Mutating a minibinder against a bacterial GP-PDE domain-containing protein

The target was a bacterial GP-PDE domain-containing protein, or possibly one domain of it: MEIIKHRINLREDLASLSDEYGAEIDIRYHNNELVLHHDPFNHHDDKNLLTLEEFLSNWQNNKTLIFNIKSEGIENKCIELANKYNIKKWFFLDLSMPYFVKYINILRLEKNKGFNRDNLAVRFSDEEPIEYCKNFLDEVSWVWIDYFHLHPLNDITYKIFKDHKSKICLVSPELQGKDPKEIAELRKNFIDFEIDAVCTKYPDLWISEK

The starting design was a 66-residue minibinder: MFEDLSPEDQELIRDLVEEYSKKYNDPVSIANLAYYYYYLRKGTPDDTREELRAKLARLIEYYYER

Structure prediction before any mutation:
């Protein structure tokens, strides 16, 4: 199971990141550049923003990058930069549905566009039921599993994902504002499941046997 | 896909777009919400319009706050 650290948007975040971890980054279009920033811009200080290109030029490990897309229409440039810097493992997160469907259609019609189904993920949650996900499981390799109230991953839904050879990325509870103590319970509940990755603020809580 | 929705569903989506575009000071995409609404409704055909609206609202908040 890969551990992917949430919100590596600052130079100090990248500099302090262990090479054992992947990174999740938030990508926005701002002042004619692709920059790493979670929130919409306002009149705050935007000096020395980390660009996507600077981030990728300094990415030296073989772990997974998650490209969380915060601006529509930047996907081609993200693909171009990932290929320029020879990024081996990455996928898009939070594409708007028109762009998500657009990139699925590109894969149906054309091969070798510099990306493949391993670069796409569909959401699954207790608000996006398994019937929603089934529309896309044959088109994308990743399932991004989140929850708002009750965790939707169980023996039934897990079997569906494994039958489709999906790669499972979990959202750690604290990313939804839940108590980090829930991590231990989820790890226990999923002990028999093959989980491919987890996105978390607390890598140690996913490694430790405590 | 928006143009294919009923007038009532179009109004629901316009109301969400207006509310959340003001909340986040950023244009919420009508096309994005129309696609989500279409697939959610297909997946949960017994949900009321109010339940579907609530699900869309949570997805907008996720999109901007995650």
């Amino acid at each position: 199971m890969e551990i992917i650290k949430h919100r590596i948007n600052l130079r100090e975040d990248l500099a302090s990141l262990s090479d054992e971890y992947g990174a999740e980054i938030d990508i926005r279009y701002h002042n004619n550049e692709l920059v790493l920033h979670h929130d919409p811009f306002n009149h705050h200080d935007d000096k020395n923003l980390l660009t996507l290109e600077e981030f990728l030029s300094n990415w030296q490990n073989n772990k997974t990058l998650i490209f969380n897309i915060k601006s529509e229409g930047i996907e081609n440039k993200c693909i171009e930069l990932a290929n320029k810097y020879n990024i081996k493992k990455w996928f898009f997160l939070d594409l708007s549905m028109p762009y998500f469907v657009k990139y699925i259609n590109i894969l149906r019609l054309e091969k070798n566009k510099g990306f493949n189904r391993d670069n796409l993920a569909v959401r699954f949650s207790d608000e996006e039921p398994i019937e929603y996900c089934k529309n896309f499981l044959d088109e994308v390799s990743w399932v991004w599993i989140d929850y708002f109230h009750l965790h939707p991953l169980n023996d039934i839904t897990y079997k569906i994902f494994k039958d489709h050879k999906s790669k499972i990325c979990l959202v750690s509870p604290e990313l939804q504002g839940k108590d980090p103590k829930e991590i231990a319970e989820l790890r226990k509940n999923f002990i028999d499941f093959e989980i491919d990755a987890v996105c978390t603020k607390y890598p140690d809580l996913w490694i430790s046997e405590k | 896909m928006f143009e294919d929705l009923s007038p009532e569903d179009q109004e629901l989506i316009r109301d969400l777009v207006e509310e959340y575009s003001k909340k986040y000071n950023d244009p919420v995409s009508i096309a994005n919400l129309a696609y989500y609404y279409y697939y959610l409704r297909k997946g949960t055909p017994d949900d009321t319009r109010e339940e579907l609206r609530a699900k869309l609202a949570r997805l907008i908040e996720y999109y901007y706050e995650r």

The binder met its site with two helices. Helix 2 lay against a largely hydrophobic patch formed by target Met97, Pro98, Val101, Tyr132 and Phe136. Helix 3 faced a more charged surface, including target Lys70, Asp94, Arg123, Glu127 and Glu128. All structures and outcomes here were predicted rather than measured, and real binding may differ.

Trial 1. Arg41→Phe with Leu59→Tyr seemed to hurt predicted binding. Binder Arg41 had made no lasting contact, while Leu59 had rested against target Glu128. Tyrosine may have been too bulky there, but the variant could not be placed reliably on the target, so its contacts were unknown.

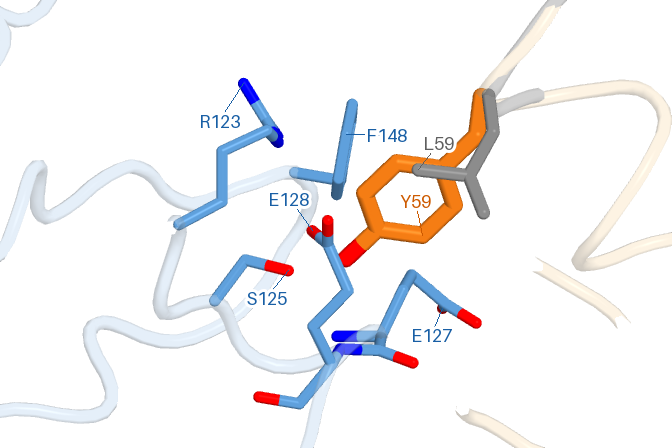
Leu59→Tyr overlaid on the earlier pose near target Arg123, Glu127 and Glu128, with the old side chain gray, the new one orange and target residues blue. In every panel, a dashed line is a polar contact in that particular model; the text goes by what most predictions agree on, which may be fewer bonds.

Trial 2. The model suggested that Tyr35→Val with Gly43→Lys left affinity lower than before. Binder Tyr35 had covered target Met97, Pro98 and Val101, whereas Gly43 had only grazed target Pro129 and Glu131. No dependable pose emerged, perhaps because valine was too short to replace the ring.

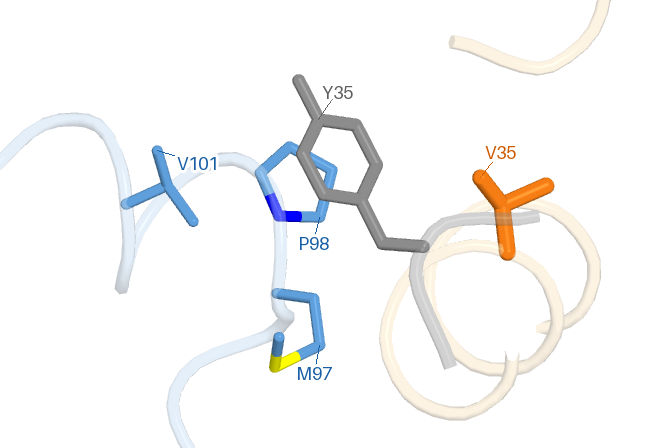
Tyr35→Val overlaid on the earlier pose, beside target Met97, Pro98 and Val101.

Trial 3. The variant with Asn32→Tyr and Tyr64→Thr showed a predicted loss of affinity. Binder Asn32 had nestled against target Ser96 and Pro98 and hydrogen-bonded to the Met97 backbone, while binder Tyr64 had only brushed target His38. The new arrangement was uncertain, but losing that bond was a plausible cost.

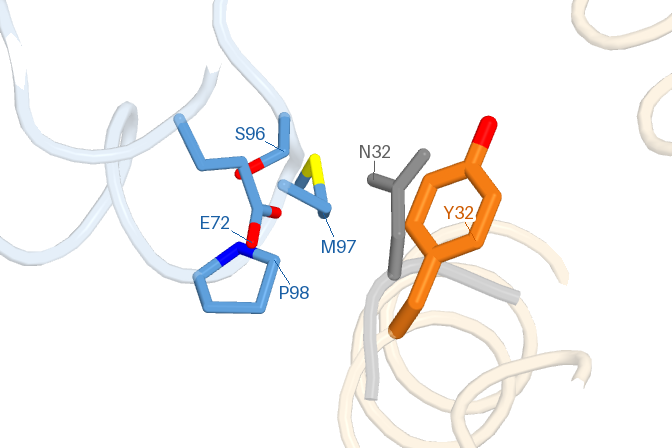
Asn32→Tyr near target Ser96, Met97 and Pro98.

Trial 4. Carrying Met1→Gly and Leu56→Phe, the binder was impaired in modelled binding. Neither original residue had touched the target consistently, so contacts did not explain the result or the lack of a clear pose. The starting design may have been easy to unsettle, a reason to read its other losses cautiously.

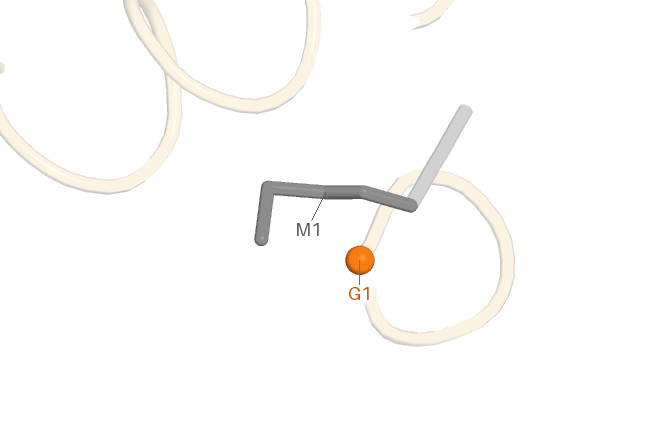
Met1→Gly, with no target residue near enough to draw.

Trial 5. Leu59→Asp with Arg66→Ser yielded a binder expected to grip the target less firmly. Binder Leu59 had touched target Glu128, and the backbone of binder Arg66 had hydrogen-bonded to target His38. Aspartate could have repelled the glutamate, though without a trustworthy pose this remained an inference.

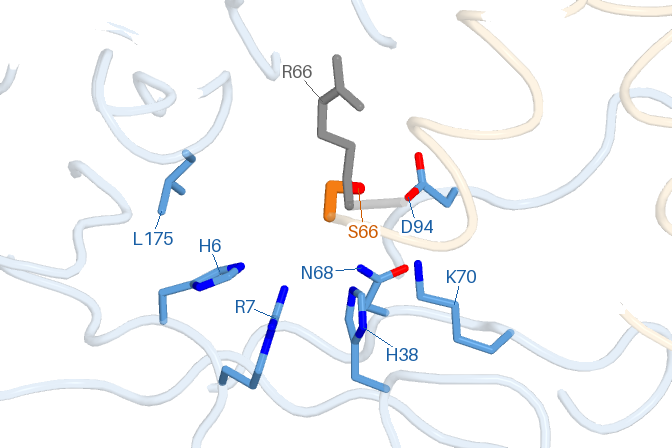
Arg66→Ser near target His6, Arg7, His38 and Asp94.

Trial 6. Leu40→Glu with Tyr62→Trp left the binder's predicted hold looser. Binder Leu40 had skimmed target Glu127, Glu128 and Pro129, and binder Tyr62 had leaned on target Arg123 and hydrogen-bonded to it. The variant's placement was unresolved. Either an added acid among acids or the missing tyrosine hydroxyl could have contributed.

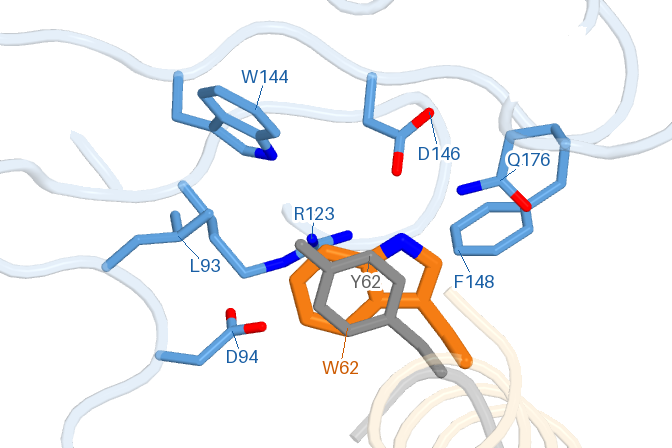
Tyr62→Trp overlaid on the earlier pose, near target Asp94, Arg123 and Trp144.

Trial 7. Leu40→His alone appeared to harm computed binding. Leucine had made only light contact with target Glu127, Glu128 and Pro129, yet histidine gave no convincing pose. Both replacements tried here were more polar than leucine, suggesting that the position suited a hydrophobic side chain.

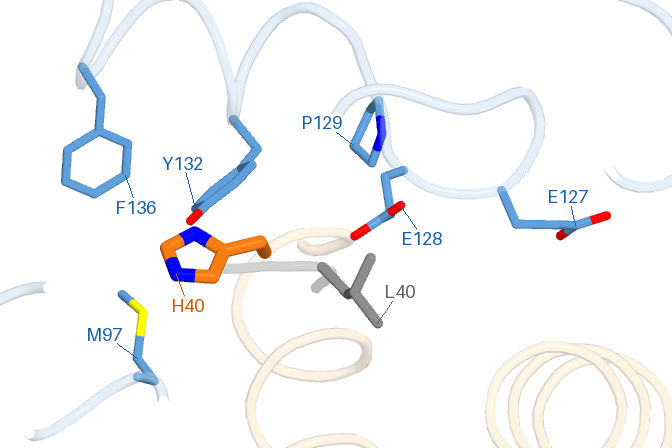
Leu40→His near target Glu127, Glu128 and Pro129.

Trial 8. The model indicated that Asn32→Ile lowered affinity. It offered no reliable new contacts, but this single mutation showed that the asparagine mattered to the prediction. Isoleucine is similar in size but lacks the amide, so it presumably forfeited the hydrogen bond to the backbone of target Met97.

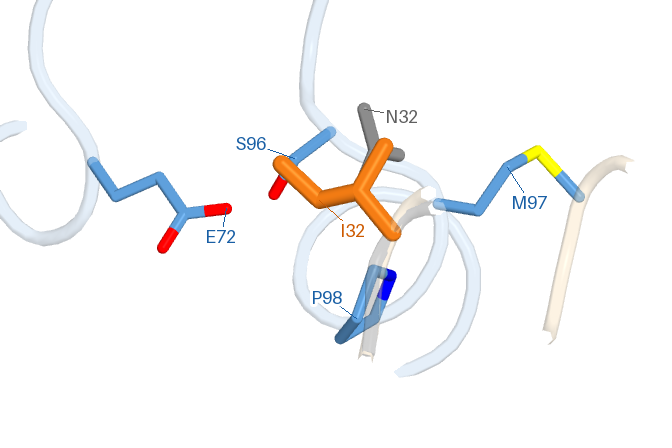
Asn32→Ile overlaid on the earlier pose, beside target Ser96, Met97 and Pro98.

Trial 9. Combining Ala31→Met and Tyr35→Val brought a predicted drop in affinity. Binder Ala31 had scarcely reached target Pro98, while Tyr35 had spread over the hydrophobic patch. As in trial 2, a variant with Val35 had no settled pose, although valine was never tested alone.

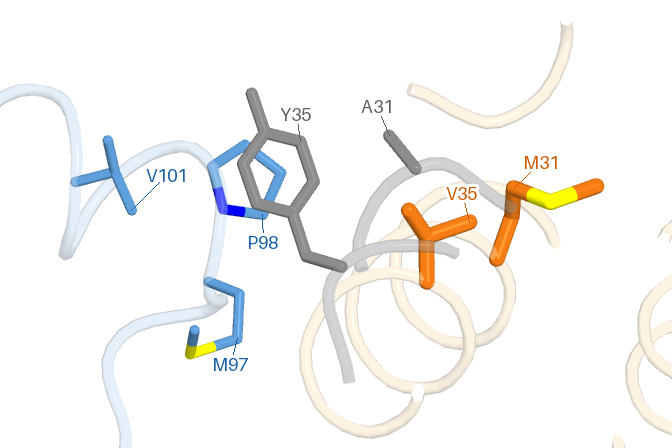
Tyr35→Val and Ala31→Met overlaid on the earlier pose, near target Met97, Pro98 and Val101.

Trial 10. With Tyr39→Thr and Arg66→Tyr, the binder was predicted to bind less well than the best design so far, still the starting sequence. Binder Tyr39 had sat among target Met97, Tyr132, Asn135 and Phe136, a space threonine would probably underfill. With the pose uncertain, the fate of the backbone bond from binder residue 66 to target His38 was unknown.

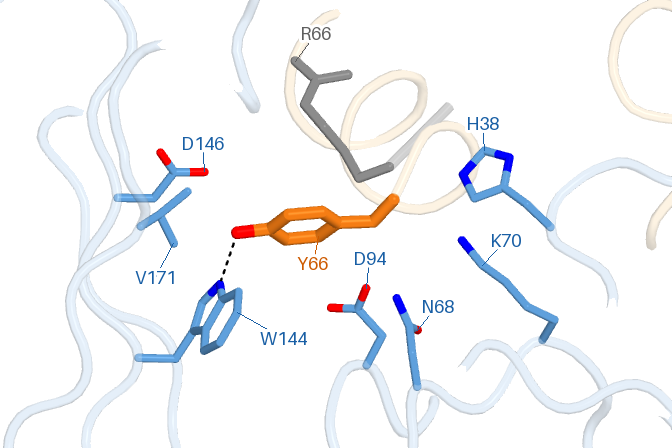
Arg66→Tyr near target His38, Asp94, Trp144 and Asp146.

Trial 11. Tyr36→Arg with Tyr63→Leu produced a binder predicted to grip far more firmly. Binder Arg36 kept the contact with target Met97 but gave up Tyr132. Binder Leu63 preserved both the backbone hydrogen bond to target Lys70 and the packing against Asp94. Elsewhere, binder Asp26 met target Pro40, binder Ser29 hydrogen-bonded to target Glu72, and binder Arg58 replaced Lys55 in packing against target Glu127. Arginine may have suited the acidic surroundings, or removing a bulky ring may have let the helices settle. Neither mutation could be credited alone, and both were carried forward.

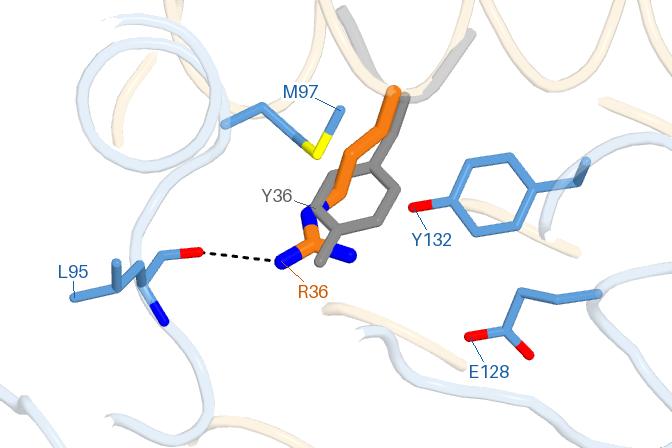
Tyr36→Arg near target Leu95, Met97, Glu128 and Tyr132.

Trial 12. Asn32→Tyr with Lys55→Ile made the modelled hold much looser than that of the best design so far. Binder Lys55 had been only marginally in touch with target Glu127, whereas Asn32 had still bonded to the backbone of target Met97. No clear pose was found, and losing the asparagine seemed the likelier cause.

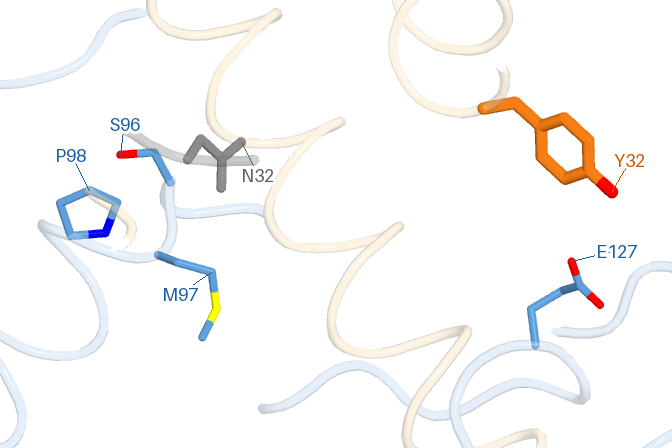
Asn32→Tyr overlaid on the earlier pose, near target Ser96, Met97 and Pro98.

Trial 13. Tyr62→Arg seemed to matter little for predicted binding. The tyrosine had hydrogen-bonded to target Asp94, Arg123 and Trp144. Arginine instead formed a salt bridge with target Asp146, bonded to the Tyr147 backbone and lay against Phe148 and Gln176, but it also approached the positive charge of Arg123. Gains and losses apparently balanced, and the mutation was not kept.

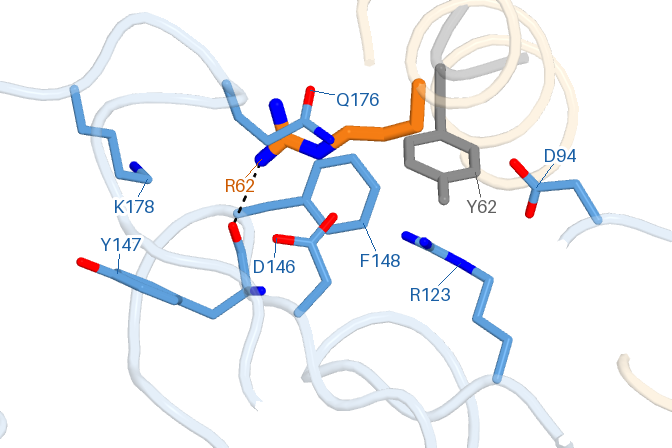
Tyr62→Arg near target Arg123, Asp146, Tyr147 and Phe148.

Trial 14. According to the model, Ser29→His with Asn32→Ile left affinity far lower. The original residues had hydrogen-bonded to target Glu72 and the backbone of target Met97, respectively. The variant could not be positioned with confidence, which was consistent with disrupting one or both of these polar links.

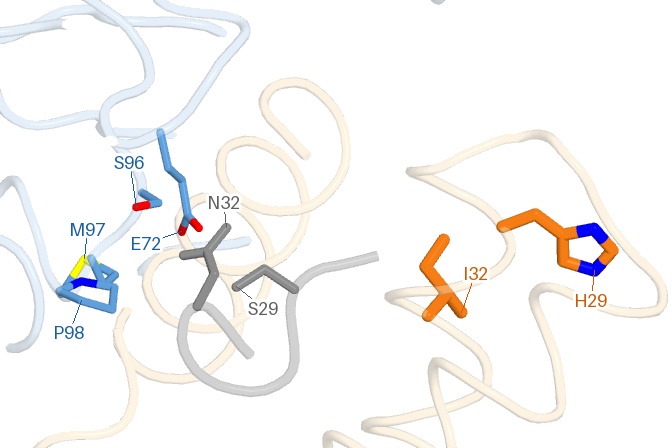
Asn32→Ile and Ser29→His overlaid on the earlier pose, near target Glu72, Ser96 and Met97.

Trial 15. The Tyr39→Trp variant showed a large predicted gain in affinity. Like tyrosine, tryptophan pressed against target Tyr132, Asn135 and Phe136, though the Met97 contact dropped out. On helix 3, binder Lys55 regained target Glu127 and binder Arg58 reached target Phe148. The broader indole ring probably filled the aromatic patch better, which also fitted the loss seen with the threonine-containing variant. Trp39 was carried forward.

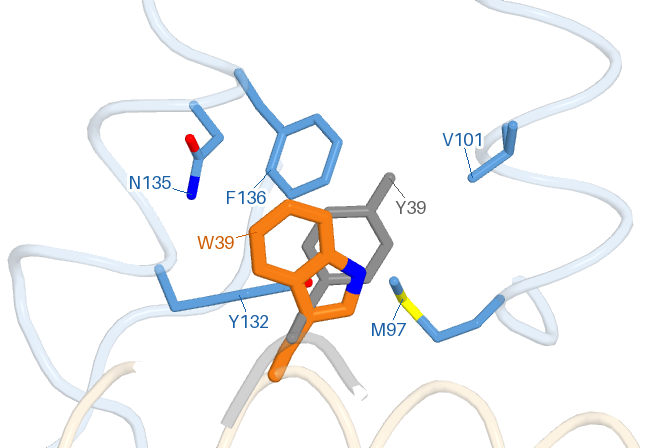
Tyr39→Trp near target Met97, Tyr132, Asn135 and Phe136.

Trial 16. Carrying Ala31→Ser and Tyr62→Arg, the binder improved in computed binding over the best design so far. Binder residue 31 only grazed target Pro98, before and after. Binder Arg62 again traded the tyrosine's hydrogen bonds for links to target Asp146 and Tyr147, now also bonding to Gln176 and avoiding the close approach to Arg123. Binder Arg36 came near that charge instead, while binder Leu59 settled against target Arg123 and Glu128. The difference from trial 13 could have come from Ser31, the Trp39 background or both. Both mutations were kept.

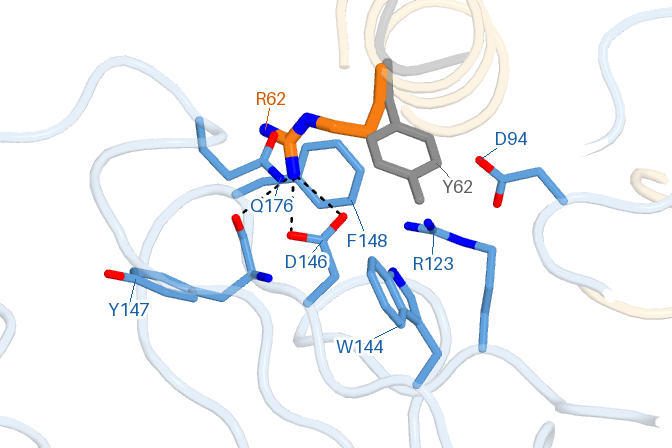
Tyr62→Arg near target Asp146, Tyr147, Phe148 and Gln176.

Trial 17. Ser31→Val with Asn32→Gly gave a binder expected to grip far less firmly. Binder Ser31 had hardly touched target Pro98, but Asn32 had engaged target Ser96 and the Met97 backbone. No reliable pose remained. Glycine removes the amide and tends to destabilize helices, so it was the stronger suspect, although valine may have contributed.

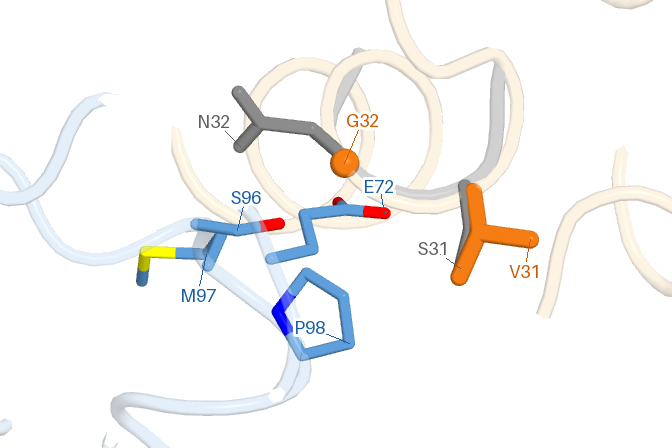
Asn32→Gly and Ser31→Val overlaid on the earlier pose, near target Ser96, Met97 and Pro98.

The best design overall came from trial 16 and was predicted to bind far better than the start. It carried Ala31→Ser, Tyr36→Arg, Tyr39→Trp, Tyr62→Arg and Tyr63→Leu: MFEDLSPEDQELIRDLVEEYSKKYNDPVSISNLAYRYYWLRKGTPDDTREELRAKLARLIERLYER

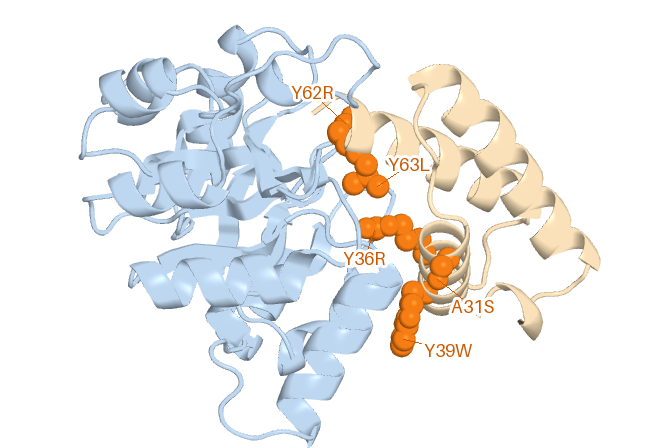
The final complex, with the target pale blue, the binder pale orange and side chains that differ from the start as orange spheres.

On binder helix 2, the predictions favored aromatic side chains over the hydrophobic patch: Tyr35 against target Met97, Pro98 and Val101, and especially Trp39 against target Tyr132, Asn135 and Phe136. They also favored retaining small hydrogen-bonding residues nearby, with binder Asn32 at the target's Met97 backbone and binder Ser29 at target Glu72. Binder Arg36 and Leu63 were supported only as a pair.

Along helix 3 and the tail, the favored design met acids with arginines: binder Arg58 with target Glu127, Arg62 with target Asp146, and Arg66 with target Asp94 and Asp146. The case for Arg62 depended on context, and target Arg123 remained a possible source of repulsion. The predictions argued most directly against replacing binder Asn32 or making Leu40 polar. On the weaker evidence of paired mutations, they also discouraged shrinking the aromatic residues at 35 and 39 or exchanging Leu59 for an acid or a bulky ring.